# Shaping a minibinder against a DUF2442 domain-containing protein

This site on a DUF2442 domain-containing protein from the Bacteroidota/Chlorobiota group poses a mixed chemical problem. A binder must satisfy the backbone hydrogen bonds of a strand edge while covering aromatic side chains that lie among charged ones.

Target sequence: MSKLLNTEITIVKYKIVPSKFGGNRLDLQIKLNGELRVTWTSSEVLIGMIKDIPAEGFPFSTIIKKVNDQHYEFT

Starting 70-residue minibinder: SNNIYNYLGHIENAPFSEKMSKAYDYFEDVLLAIKKGDVKRAKKIVKKMKKKGFSPSVIRIGKEIIKEYA

In silico complex, binder last:
Amino acid sequence: MSKLLNTEITIVKYKIVPSKFGGNRLDLQIKLNGELRVTWTSSEVLIGMIKDIPAEGFPFSTIIKKVNDQHYEFT
Amino acid sequence: SNNIYNYLGHIENAPFSEKMSKAYDYFEDVLLAIKKGDVKRAKKIVKKMKKKGFSPSVIRIGKEIIKEYA
Repeated sequence: MSKLLNTEITIVKYKIVPSKFGGNRLDLQIKLNGELRVTWTSSEVLIGMIKDIPAEGFPFSTIIKKVNDQHYEFT
Repeated sequence: SNNIYNYLGHIENAPFSEKMSKAYDYFEDVLLAIKKGDVKRAKKIVKKMKKKGFSPSVIRIGKEIIKEYA
């Protein structure tokens, strides 16, 4: 699960769907070391950040950091 | 030490497909069961996924969620 943290990945596209926790789930298609993967998260911070990126901002490279036990963020 | 309200998972070589979206729905069911302290229910959900024909890779992730968050 934590293999994606603190390493450079490319965010290719995303989908936001209703979460069973109430609110939303973010599904990301990413590239890591040239391989396509799907990441899924309930992180409200990541959802908020990715919604602010216009379509022409994809794909983009980032490092996901776990800031504390409460949230993740793109850097 | 993982926060169940702020989880992050991944699956290799998984496109955006209807079946994989259903797998993620089941993973949320697993996390909800763990949130309620019902590890038995979490394990039953993973067994249900196996019965429904999800791949060994998907089942392994379901078991890892239980190990990591329970």

The binder pairs a short strand with the target's Val38 to Trp40 and lays its first helix across target Lys20, Phe21, Arg25 and Trp40. All structures and binding effects here are model predictions, and experiments might show otherwise.

## The first helix and the loop before it

L32F enlarges a first-helix leucine that rests on target Lys20 and Phe21. The design scores level with the start, which remains the current lead. The new ring touches only Phe21, and binder Asn13 loses its backbone hydrogen bond with target Leu36, so the added bulk brings no evident benefit.

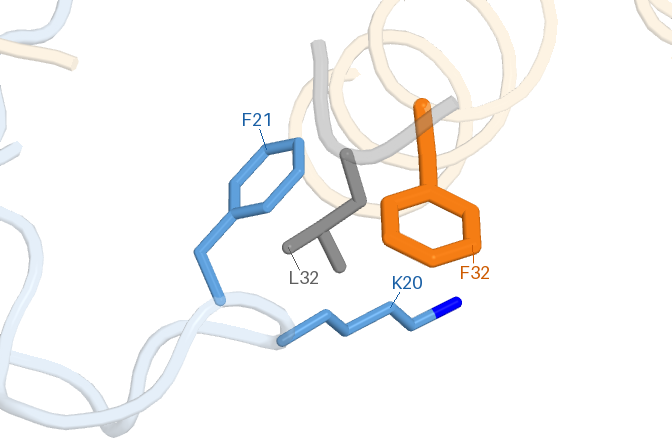
L32F beside target Lys20 and Phe21, with the old side chain gray, the new one orange and target residues blue. Here and below, any dashes link polar atoms that lie close in one sampled model; a bond that most other predictions lack is treated as absent in the text.

A14P replaces a loop alanine that only grazes target Leu36 and Val38. Predicted binding is essentially unchanged, and alanine stays. Proline settles against Val38, but binder Gly9 loses its backbone pairing with target Trp40, perhaps cancelling the gain.

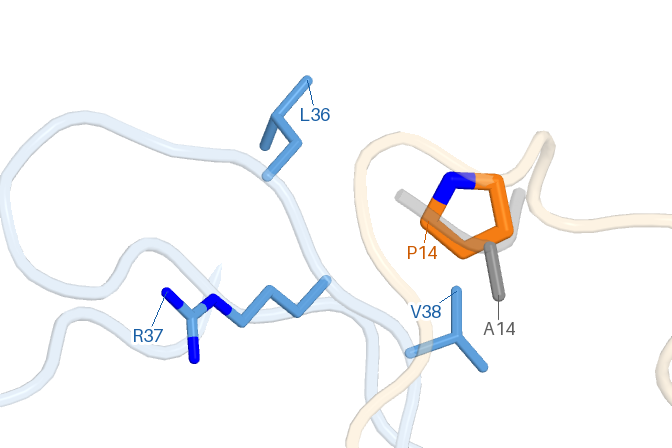
A14P with target Leu36, Arg37 and Val38.

N13K alters the neighboring loop residue, whose backbone pairs with target Leu36. This design is predicted to bind more tightly and becomes the current lead. Lysine keeps the pairing, lies against target Glu35 and forms a salt bridge with it. The added charge complementarity is the likely benefit.

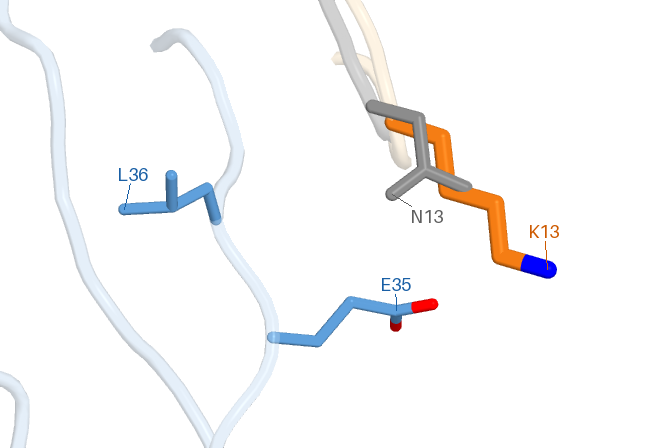
N13K with target Glu35 and Leu36.

F27L shrinks a first-helix residue that leans on target Trp40. The modelled interaction gets weaker, so phenylalanine is retained. Leucine still reaches Trp40, but an aromatic ring may cover the indole better. Binder His10 also loses its hydrogen bond to target Arg37, which could contribute.

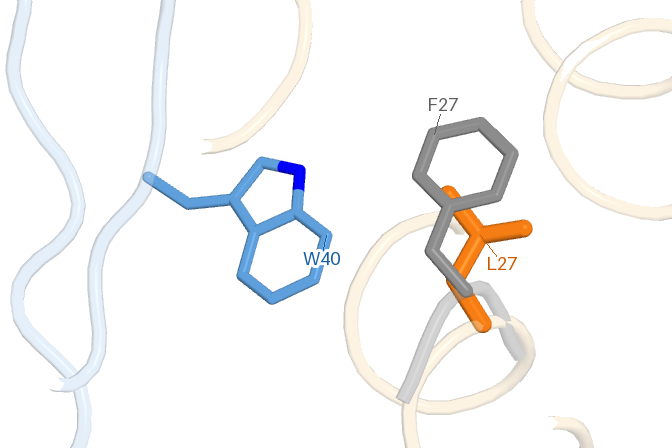
F27L beside target Trp40.

## The amino-terminal loop

N3L removes a binder asparagine that hydrogen-bonds to the backbone of target Asp69. The design scores about the same as the current lead and is set aside. The binder shifts, and Leu3 meets target Tyr72 while binder Asn6 lets go of it, which looks like an even trade.

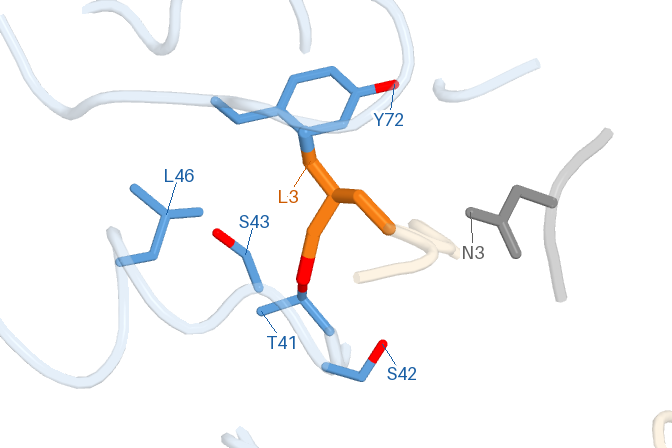
N3L, with the old binder overlaid on the new pose, near target Thr41, Ser42 and Tyr72.

## Around target Trp40 and Val38

E64Q neutralizes a third-helix glutamate that just brushes target Met1. The predicted effect is negligible, and glutamate stays. Glutamine makes no lasting target contact, suggesting a peripheral position.

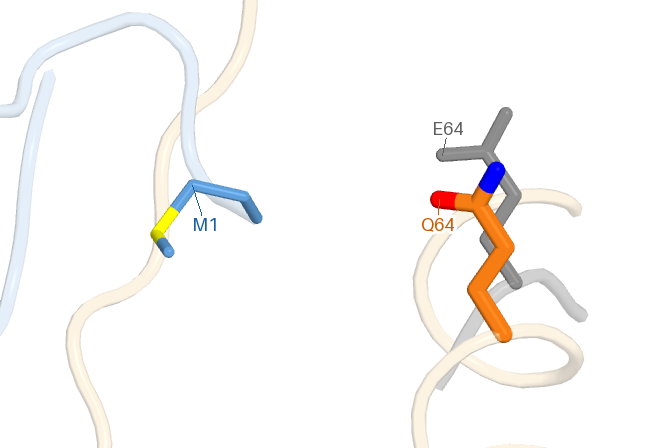
E64Q near target Met1.

Y24L replaces a first-helix tyrosine lying across target Arg25, Asp27, Val38 and Trp40. The result is superior by the score, making N13K/Y24L the current lead. Leucine keeps Asp27 and Trp40, while binder Tyr7 gains packing with target Thr41 and backbone pairing with Ser42. A smaller side chain may let the binder seat better, although other contacts are lost.

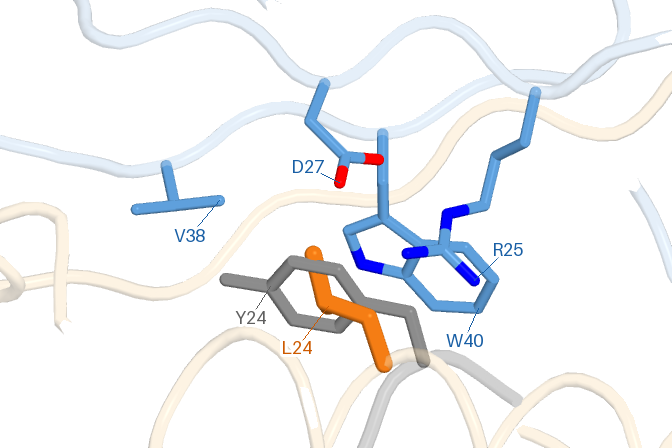
Y24L among target Arg25, Asp27, Val38 and Trp40.

I61E puts a charge on the third helix, where isoleucine has no persistent target contact. The modelled interaction gets stronger, and the substitution joins the current lead. Glutamate touches target Met1 and hydrogen-bonds to Trp40. Its carboxylate plausibly gives the indole NH a partner, which isoleucine cannot do.

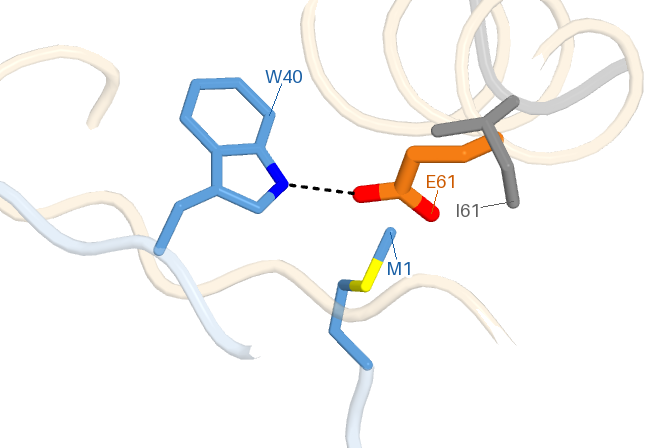
I61E with target Met1 and Trp40.

L24I moves the branch point of binder Leu24, which in the current lead touches target Arg25, Asp27 and Trp40. The two designs score alike, and leucine stays. Isoleucine holds Arg25 and Trp40 but leaves Asp27, so either aliphatic shape seems acceptable.

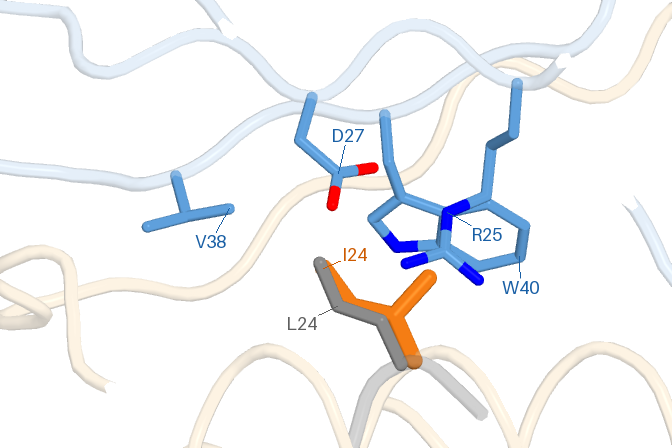
L24I among target Arg25, Asp27, Val38 and Trp40.

M20I exchanges a first-helix methionine that sits against target Val38. The design scores above the current lead and replaces it. Isoleucine touches the same valine, and binder Glu61 now also packs against target Trp40. The stiffer, branched side chain may fit more snugly, though the local contacts do not establish this.

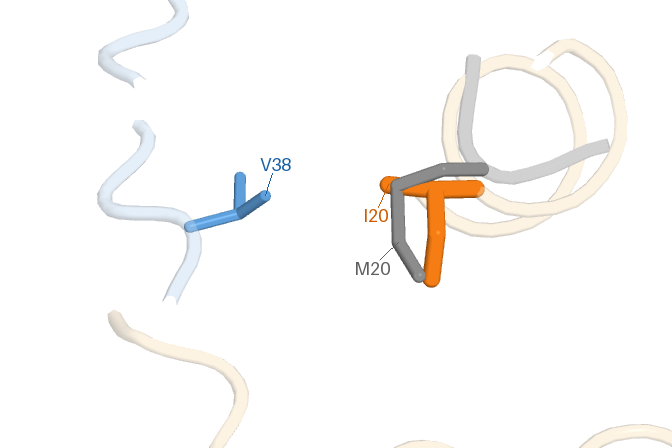
M20I beside target Val38.

## The paired strand and its surroundings

E12L removes the glutamate just past the binder's strand, which lies along target Arg37 and forms a salt bridge with it. The design is predicted to bind far more weakly and is dropped. Leucine instead packs and pairs its backbone with target Val38, while binder His10 loses its hydrogen bond to Arg37. Losing these polar partners for the arginine, along with rearranged strand contacts, probably explains the large cost.

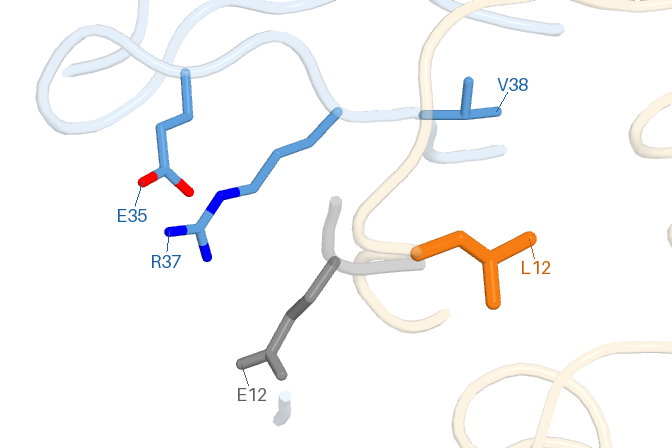
E12L with target Glu35, Arg37 and Val38.

I65L reshapes a third-helix side chain that touches target Trp40. The modelled interaction holds steady, so isoleucine remains. Leucine makes the same contact, and a new hydrogen bond from binder Ser1 to target Asp69 brings no apparent advantage.

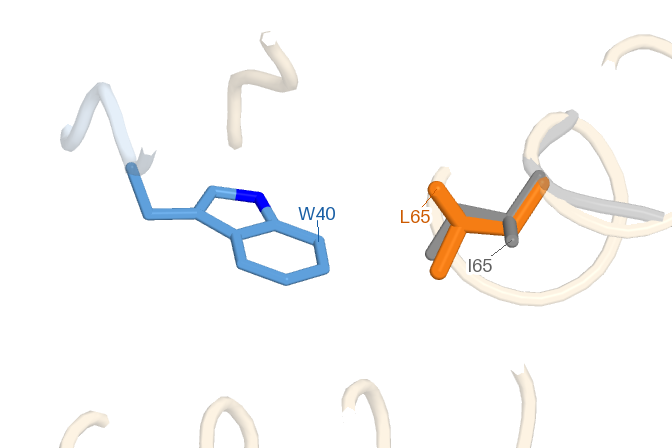
I65L beside target Trp40.

E12P puts proline in place of the binder glutamate salt-bridged to target Arg37. The substitution is expected to hurt and is not kept. Proline still touches Arg37 but cannot pair with its charge, and binder Glu61 loses its hold on target Trp40. Both replacements at position 12 remove the salt bridge, which suggests that the charge matters.

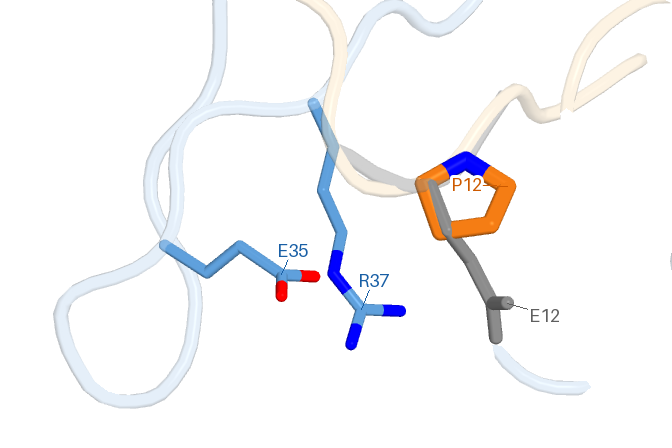
E12P with target Glu35 and Arg37.

L8I changes a binder strand residue nestled against target Thr39, Thr41 and Tyr72. The score hardly moves, and leucine is kept. Isoleucine reaches the same residues, so this patch appears indifferent to the branching.

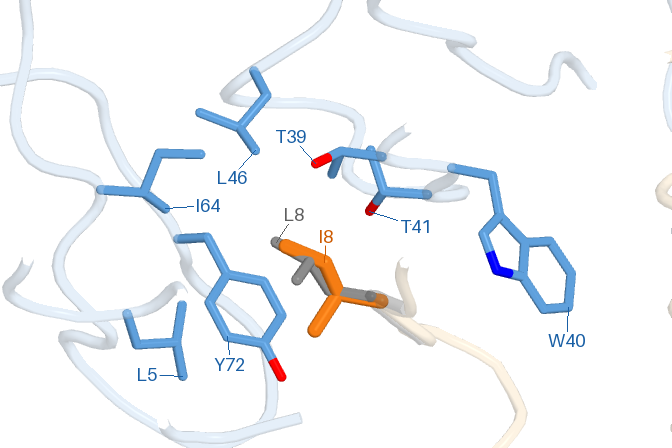
L8I among target residues including Thr39, Thr41 and Tyr72.

## The rim of the interface

E68D shortens a third-helix glutamate that rests on target Met1. Predicted binding is about equal, and the current lead stands. Aspartate scarcely reaches Met1, implying that this contact contributes little.

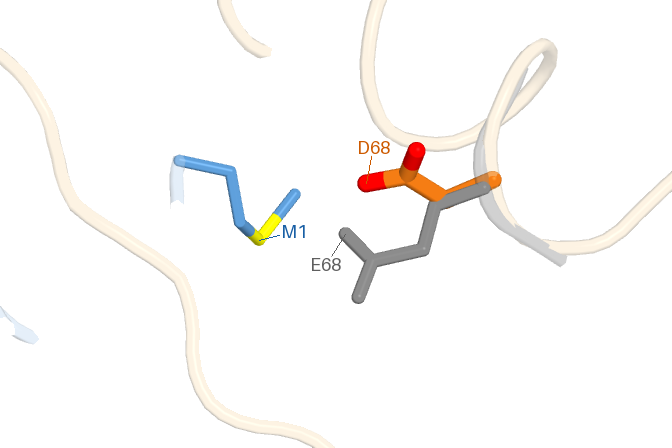
E68D near target Met1.

E28D shortens a well-connected first-helix glutamate. Binder Glu28 hydrogen-bonds to target Ser19 and the Lys20 backbone, forms a salt bridge with Arg25, and packs against each of them. The design scores below the current lead and is discarded. Aspartate preserves those polar bonds but gives up the packing on Lys20 and Arg25, a likely source of the loss.

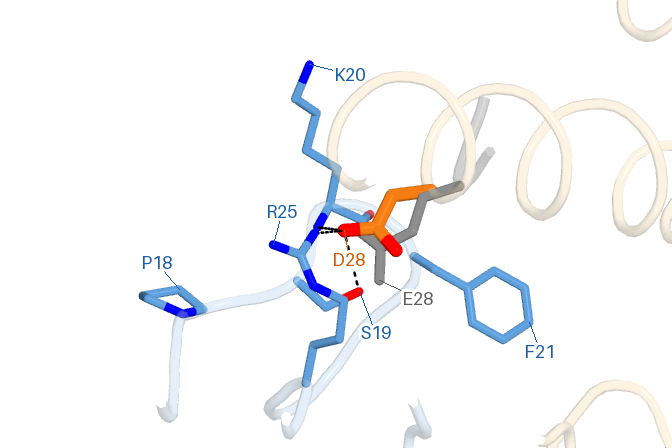
E28D with target Ser19, Lys20, Phe21 and Arg25.

E28I replaces the same glutamate with a hydrocarbon, removing its polar links to target Ser19, Lys20 and Arg25. The design is predicted to bind more tightly and becomes the current lead. Isoleucine lies against Lys20, Phe21 and Arg25, and binder Lys35 also reaches Phe21. Together with the aspartate result, this suggests that covering the ring and the aliphatic stems of the basic residues matters more here than pairing charges.

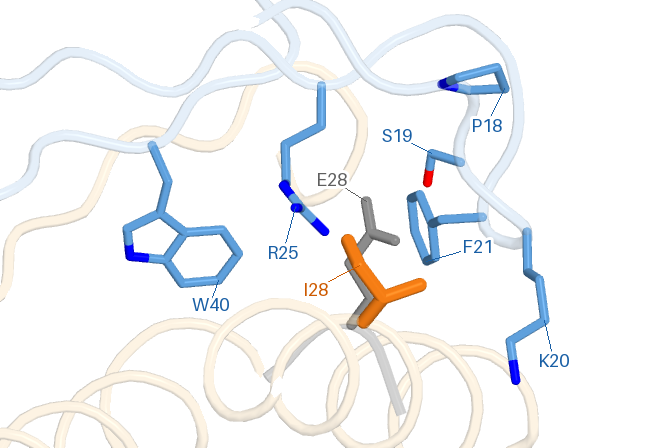
E28I with target Ser19, Lys20, Phe21, Arg25 and Trp40.

P15G loosens the binder loop at a proline that only skims target Gln29 and Leu36. The design roughly ties with the current lead, so proline stays. Glycine makes only glancing contact with target Gln29 and Val38, and rigidity here seems unimportant.

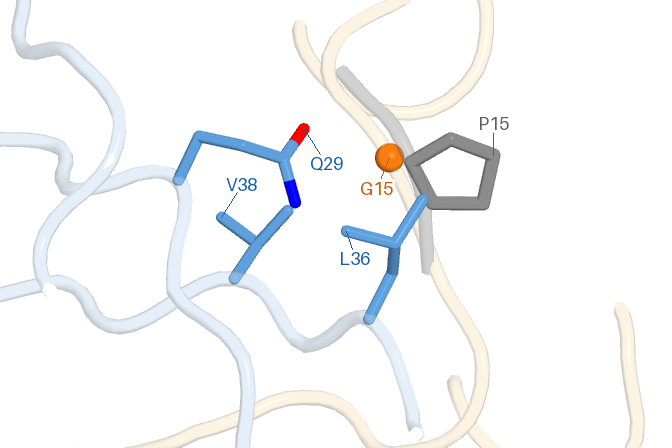
P15G near target Gln29, Leu36 and Val38.

## The interface as a whole

The best design carries N13K/M20I/Y24L/E28I/I61E. It scores far above the start, and its interface is predicted with confidence.

Final sequence: SNNIYNYLGHIEKAPFSEKISKALDYFIDVLLAIKKGDVKRAKKIVKKMKKKGFSPSVIREGKEIIKEYA

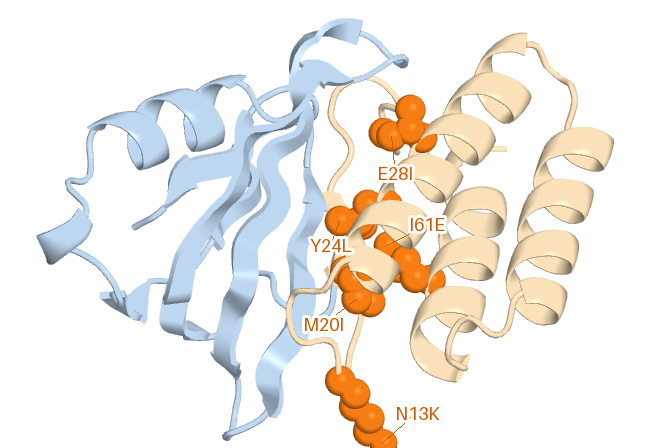
The final complex, with the target pale blue, the binder pale orange and side chains that differ from the start as orange spheres.

The predictions favor a binder that pairs its Gly9 and Ile11 backbone with target Trp40 and Val38. On either side, binder Tyr7 covers target Trp40 to Ser42, and binder Phe16 spreads over the target strands around Tyr14 and Leu28; these anchors are inferred from the structure and untested by substitution. Past the strand, the favored charges are glutamate at binder position 12, facing target Arg37, and lysine at 13, facing target Glu35, although the lysine's salt bridge is absent from the final model.

Around target Val38 and Trp40, the predictions prefer isoleucine at binder position 20, leucine or isoleucine at 24, phenylalanine at 27 and a hydrogen-bonding glutamate at 61. Positions 8 and 65 accept leucine or isoleucine, while 28 does best with isoleucine covering target Lys20, Phe21 and Arg25. The changes to avoid, by these predictions, are leucine at 27, aspartate at 28 and, above all, a nonpolar replacement for the binder's Glu12.